Designing a minibinder against a Solwaraspora cellulose binding domain-containing protein

Target sequence: MPHRLGVALTAAIVTAAAWAGPAQATPPPGTAATATPPPACPPVLPLTASVTGTTETSVTISYSMFVVGPPCGFTLPLTMTLYTSQADAQQQRDPVATATSGLEQHGSITVDGLTPDTAYWFRFAGADGRQEMLHIGGPARTVAATGCVASAVVDASWPGGYLSTVTVRNIGSRPLNGWAVSWQWPGDERIQAAWGGQVDADGQSVVVRDVAYNGTVAPGTTITFGLVVASGGAPAAIDPACVG

Starting binder, 94 residues: GEEEEEAEIEAIFKANLKFLNDSGKRRQAKLKNPDKLSEEEKEELVEEAKEELKENFSFFEDIDESFDEYLKEKGIIPKLPLSNGEIIEFELKL

Folding the sequences together gives this model.
Amino acid sequence: MPHRLGVALTAAIVTAAAWAGPAQATPPPGTAATATPPPACPPVLPLTASVTGTTETSVTISYSMFVVGPPCGFTLPLTMTLYTSQADAQQQRDPVATATSGLEQHGSITVDGLTPDTAYWFRFAGADGRQEMLHIGGPARTVAATGCVASAVVDASWPGGYLSTVTVRNIGSRPLNGWAVSWQWPGDERIQAAWGGQVDADGQSVVVRDVAYNGTVAPGTTITFGLVVASGGAPAAIDPACVG
Amino acid sequence: GEEEEEAEIEAIFKANLKFLNDSGKRRQAKLKNPDKLSEEEKEELVEEAKEELKENFSFFEDIDESFDEYLKEKGIIPKLPLSNGEIIEFELKL
């Protein structure tokens, strides 16, 4: 029977109410009792983030912390880690890139060197190693590669000049919407006439851009533009670079 | 000399005619009914082709209104192919 010896339990045990008794029961403002309540953080996310920019090879994430530093916030700088699936991000498995923030409570992080047309998920960690466990960001999808190459041929030549055709090929999977071709002349060449492009020449540097009707180039197709070149010597090869 | 200059002009003009084939097709592809162009639309396309050629030859100081006769002597006929397979021959008339 009798676990109710209990009447003897009354006063002596409750005198552990020493917690409640002393003058510390109503401490002055700013004079807390030695016992502190458990730390409480607001029921808000300590960090929010959004994708604010993408290129073919980069993503930019803007972040905002509600509070900086422990116990409720992260310690700056943040580390952002990228994964190629949500599951990998959740498990912190097979990270593909990392980058760090500055010291701003509200800032951004850009990760470069990414694969085009690829979705990424991201997580944050504080400088003290605290991990964001609940909020996997993403997907942030890099832009599909656009790509073009240019090549030049000499169609005819004469003393003092030559005729050249430049071909722009879309080697990407999406339409070009505008293009530019650039090169350096190896010598004293100058353009006497051009068609199918807008020429901007400065010394040996040349840039040729699309015109109103040839800026949209479907994948796997080409456009051409033509040049009449004045030259003091024989036609020399150029190495045109294309951006589209 | 003169024979070499004529070859230069001829080569450049033939390249421009080939270019107009490609540029013309791209311009026509943007129209609503490229296979059934009105006479007004055909006239506009020809005028655009003429203006392009004139601009591309502006660097030749010796090119004048007799250039159409030169082209005829060489058998070079300015042409604009249409999407429906029609070919419009025209005179440059510099």

The site lay across several strands of the target and their adjoining loops. It presented three aromatic residues, Trp158, Trp195 and Tyr213, along with the aliphatic Leu163 and Val228. The binder laid helix 1 over this surface, with further contacts from helix 2 and from Phe59 in a loop. All structures and binding effects described here were computed, and none was measured. Each mutant was made from the best design so far.

1. Binder Asn16 to Phe and Arg27 to Leu changed two helix 1 residues that had rested on the target's Trp195 and Tyr213, respectively. Compared with the starting design, the mutant showed a large loss of predicted affinity. It could not be placed reliably on the target, so neither replacement could be singled out.

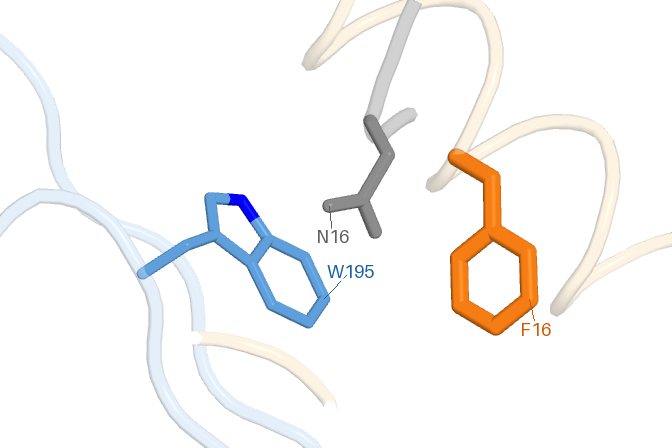
Asn16 to Phe beside target Trp195, laid onto the earlier design's pose, with the old side chain gray, the new one orange and the target blue. The close-ups each come from a single predicted structure, whose polar contacts are dashed; the description keeps to bonds found in a majority of the models.

2. Binder Ala7 to Lys and Phe19 to His also lay in helix 1, where Ala7 had no steady target contact and Phe19 sat against target Trp195. The mutant was predicted to bind more avidly than the starting design, and both replacements were carried forward. Lys7 made no lasting contact, while His19 kept Trp195 and added packing and a hydrogen bond with target Tyr213. A ring with polar nitrogens may have suited this spot, though the pair's effects were not separated.

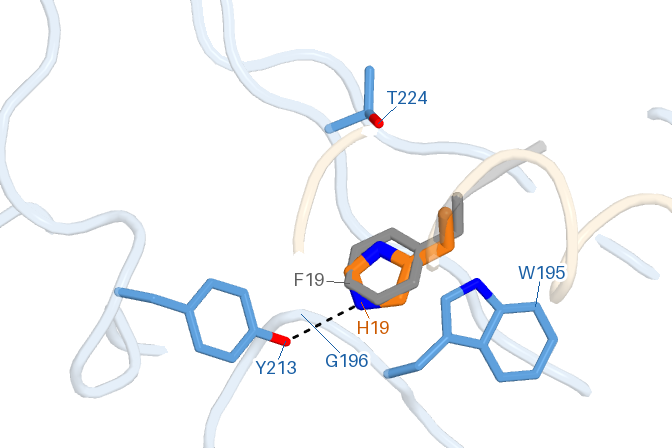
Phe19 to His, with target Trp195, Gly196, Tyr213 and Thr224.

3. Binder Phe59 to Gln replaced the loop residue that had covered target Gln192, Ala193 and Val228. Binding was expected to decrease relative to the best design so far. Gln59 only grazed Gln192 and Ala193, and binder Arg26 lost its contact with target Tyr213. The polar amide probably could not cover the nonpolar patch as the ring had.

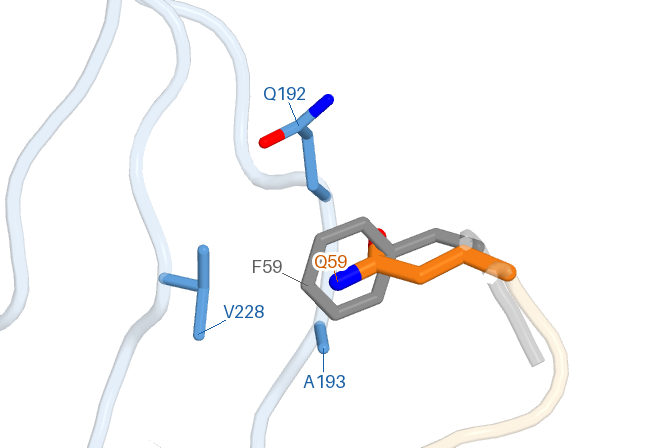
Phe59 to Gln, with target Gln192, Ala193 and Val228.

4. Binder Ser23 to Arg, in helix 1, came with Asn56 to Leu, in helix 2. The old residues had touched target Tyr213 and Trp195, respectively. Interaction with the target was predicted to be strongly disfavoured. No dependable model of the complex emerged, leaving crowding by the long arginine as only one possibility.

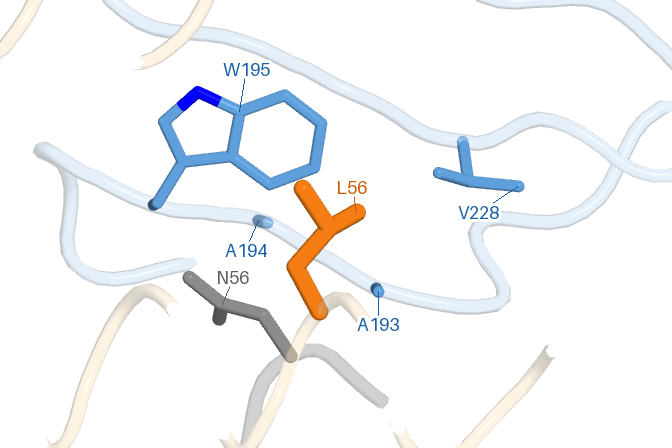
Asn56 to Leu, with target Ala193, Ala194, Trp195 and Val228.

5. Binder Arg26 to Lys was paired with Phe59 to Asp. From helix 1, Arg26 had contacted target Tyr213, Asn214 and Ile223 and hydrogen-bonded to the Thr222 backbone, while Phe59 had covered the patch around Val228. In the model, this mutant seemed to bind far less strongly than the best design so far. Lys26 merely brushed Tyr213, Thr222 and Ile223, and Asp59 scarcely reached Gln192. Either loosened contact could have contributed.

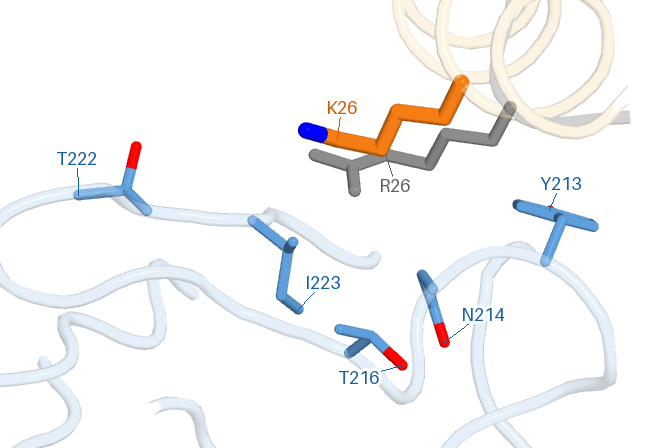
Arg26 to Lys, with target Tyr213, Asn214, Thr222 and Ile223.

6. Binder Ala15 to Tyr and His19 to Gln altered the middle of helix 1, where Ala15 had met target Leu163 and His19 had engaged Trp195 and Tyr213. Against the best design so far, the mutant showed a large drop in computed affinity. Its position on the target was uncertain. Tyrosine may have been too bulky for the alanine's space, but the histidine ring was removed at the same time.

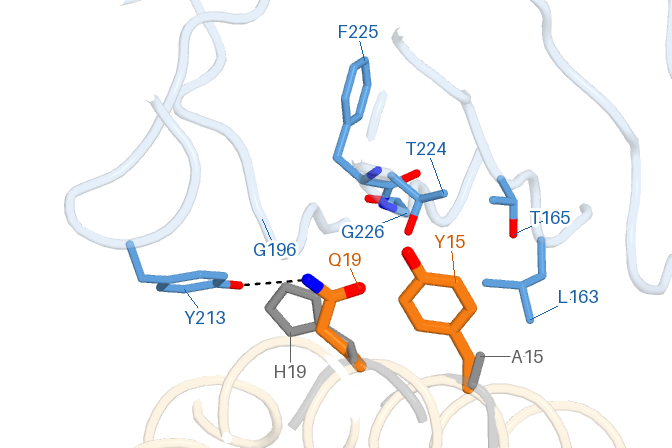
Ala15 to Tyr and His19 to Gln, with target residues including Leu163 and Tyr213.

7. Binder Asn56 to Trp and Phe59 to Gln changed residues that had lain against target Trp195 and the Val228 patch, respectively. The mutant was expected to bind much less avidly than the best design so far. No trustworthy bound arrangement was found. Since Gln59 alone had cost less, the large indole at 56 probably added to the harm.

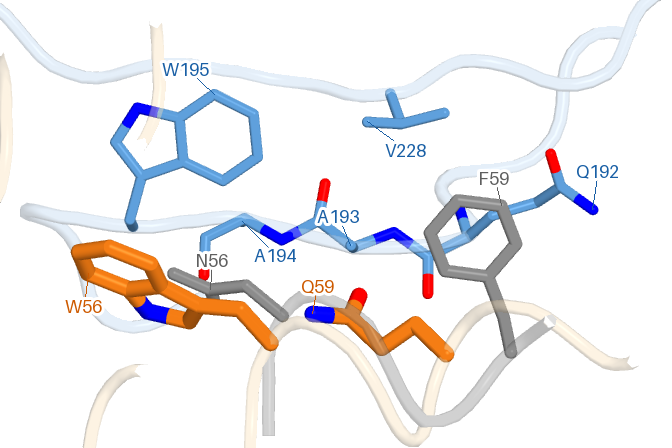
Asn56 to Trp and Phe59 to Gln, laid onto the earlier design's pose, with target Gln192, Trp195 and Val228.

8. Binder His19 to Phe was combined with Phe59 to Asp. His19 had touched target Trp195 and hydrogen-bonded to Tyr213, and Phe59 had rested on Gln192, Ala193 and Val228. Predicted binding fell steeply relative to the best design so far. Phe19 lay against Trp195, Gly196 and Tyr213 without the hydrogen bond, while Asp59 just skimmed Gln192. A short, charged side chain likely suited that mostly nonpolar patch poorly, though both replacements may have mattered.

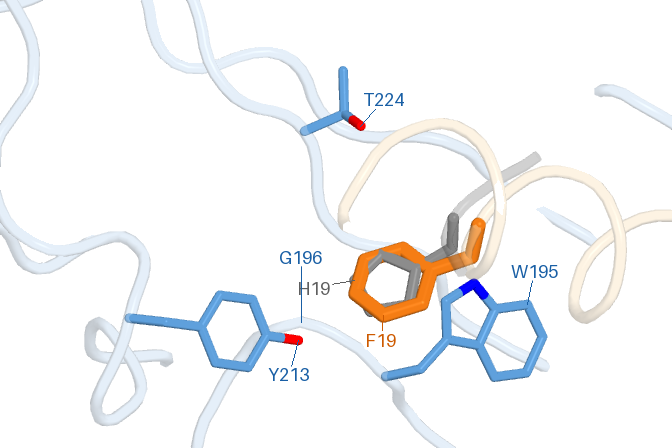
His19 to Phe, with target Trp195, Gly196 and Tyr213.

9. Binder Arg26 to Met and Glu52 to Gln, the latter in helix 2, replaced residues that had hydrogen-bonded to the target's Thr222 backbone and Tyr213, respectively. Interaction was predicted to be essentially unaffected, and the pair was not kept. Met26 retained packing against Tyr213, Asn214 and Ile223, Gln52 lightly touched Trp195 and Tyr213, and binder Arg27 gained a hydrogen bond to Tyr213. The original bonds may have been dispensable, or offset by the new one.

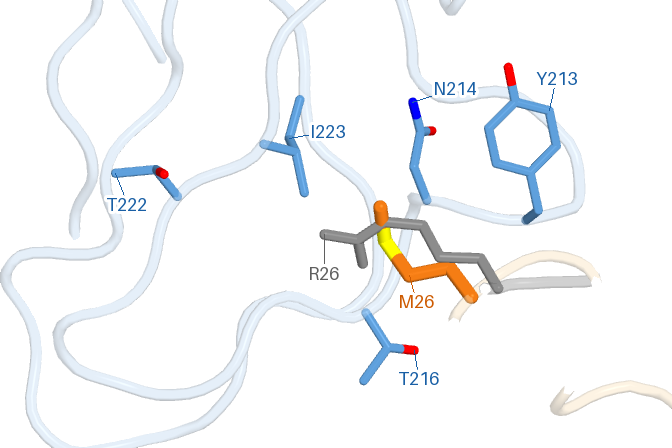
Arg26 to Met, with target Tyr213, Asn214, Thr222 and Ile223.

10. Binder His19 to Asn exchanged the ring lying against target Trp195 and Tyr213 for a small amide. As modelled, the mutant appeared to bind far less strongly than the best design so far. Asn19 reached only Trp195, and binder Glu52 also lost its hydrogen bond to Tyr213. Polarity without the ring's size was apparently insufficient.

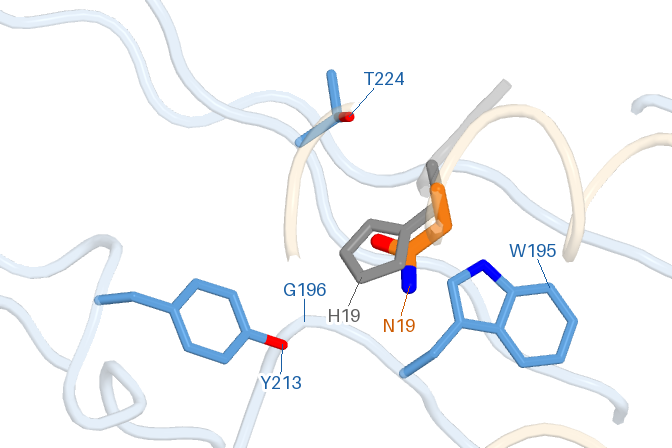
His19 to Asn, with target Trp195, Gly196 and Tyr213.

11. Binder Ser23 to Leu changed a helix 1 residue that had sat against target Tyr213. Compared with the best design so far, the mutant showed a loss of predicted affinity. Leu23 still met Tyr213, and binder Glu4 gained contact with target Pro159, so the contacts did not explain the loss. A small or polar residue may simply have fitted better.

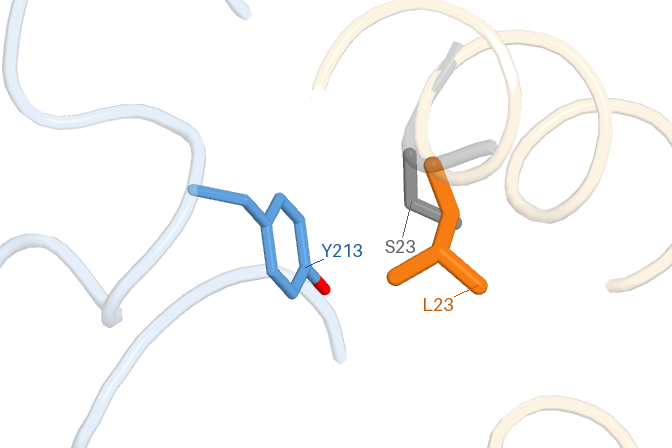
Ser23 to Leu, with target Tyr213.

12. Binder Ile12 to Tyr and Asn16 to Tyr both fell in helix 1. Ile12 had bridged target Trp158, Trp195 and Val228, and Asn16 had touched Trp195. The mutant was predicted to bind far less avidly than the best design so far. The complex was too uncertain to assign contacts, but two added rings may have overfilled the space around Trp195.

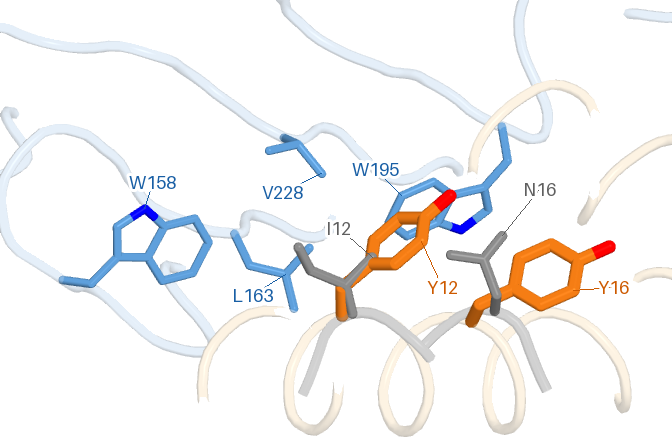
Ile12 to Tyr and Asn16 to Tyr, with target Trp158, Leu163, Trp195 and Val228.

13. Binder Glu2 to Lys and Glu8 to Met lay early in helix 1. Glu2 had no consistent target contact, whereas Glu8 had packed against target Trp158 and hydrogen-bonded to it. Binding was expected to increase relative to the best design so far, and both replacements were kept. Lys2 made no steady contact, and Met8 lay on Trp158. Binder Glu4 gained target Pro159, while Arg26 lost target Ile223 and Glu52 lost its bond to target Tyr213. Methionine may have suited the indole better than a carboxylate, although reduced negative charge could also have helped.

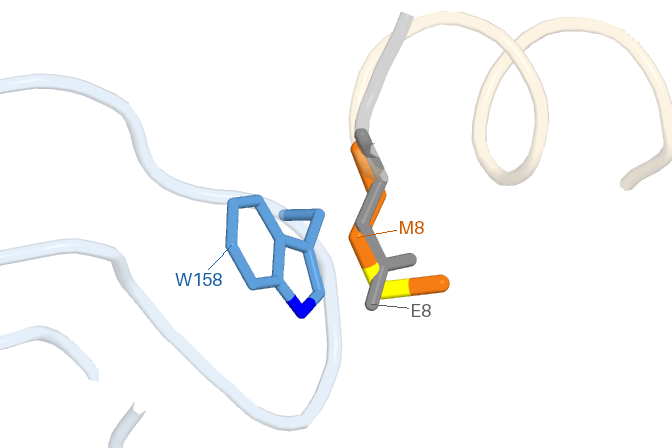
Glu8 to Met, with target Trp158.

14. Binder Ser58 to Lys changed a helix 2 residue with no persistent target contact. Interaction was predicted to be favoured over that of the best design so far, and Lys58 was carried forward. The lysine had no steady target partner either, so contacts did not account for the gain. Its greater tendency to form a helix was one possible reason.

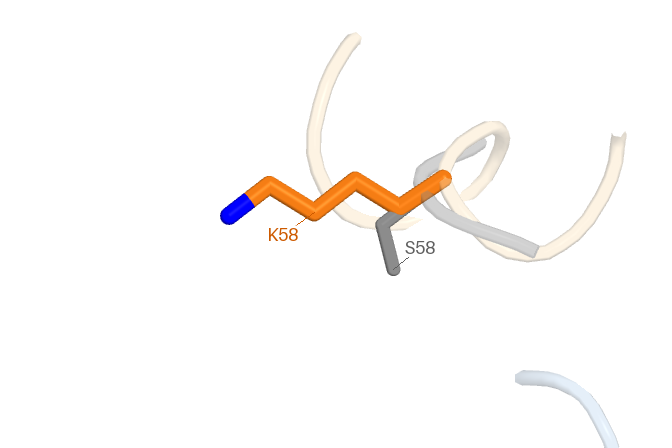
Ser58 to Lys, with no target residue near enough to draw.

15. Binder His19 to Phe was made alone, in a design where the histidine touched only target Trp195. In the prediction, the mutant seemed to bind far less strongly than the best design so far. Yet Phe19 contacted Trp195, Gly196 and Tyr213, binder Arg26 regained target Ile223, and Glu52 recovered its bond to target Tyr213. The contacts thus left the preference for histidine unexplained, particularly as its earlier hydrogen bond to Tyr213 was already absent.

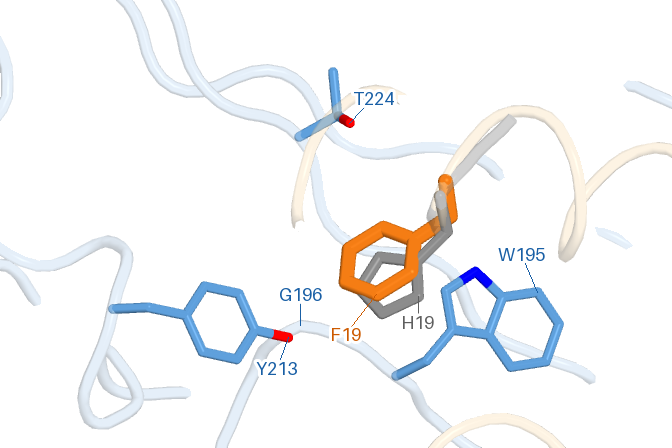
His19 to Phe, with target Trp195, Gly196, Tyr213 and Thr224.

The best design overall was mutant 14, which was predicted to bind far better than the start. It carried Glu2 to Lys, Ala7 to Lys, Glu8 to Met, Phe19 to His and Ser58 to Lys, and its interface was modelled with confidence.

Final binder: GKEEEEKMIEAIFKANLKHLNDSGKRRQAKLKNPDKLSEEEKEELVEEAKEELKENFKFFEDIDESFDEYLKEKGIIPKLPLSNGEIIEFELKL

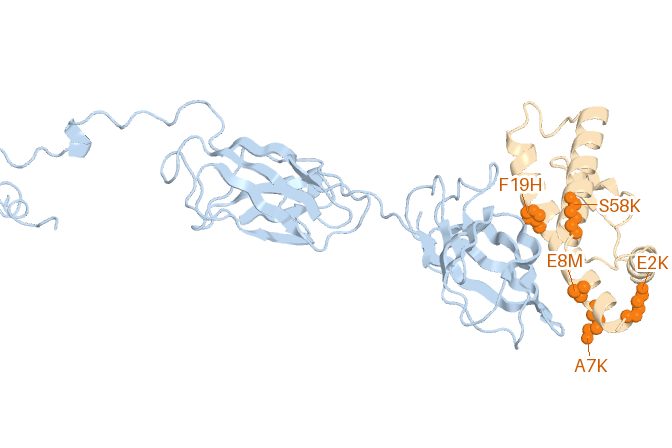
The final complex, with the target pale blue, the binder pale orange and side chains that differ from the start as orange spheres.

The predictions favoured a helix laid across the target's Trp158, Trp195 and Tyr213. The clearest needs on the binder were histidine at 19, rather than phenylalanine or asparagine, and a nonpolar ring at 59 to cover target Ala193 and Val228. Small, polar Ser23 was preferred to leucine. Nonpolar Met8, Ile12 and Ala15 covered the target's Trp158 and Leu163 region, compact Asn16 and Asn56 met Trp195, and the long side chains of Arg26, Arg27 and Lys30 rested on Tyr213. Position 26 also tolerated methionine when paired with Gln52.

Away from the contacts, lysine appeared in every improvement, though only Lys58 was tested alone. The predictions argued against glutamine or aspartate at 59 and against added bulk at 12, 15, 16 and 56, although those four positions were changed only in paired replacements.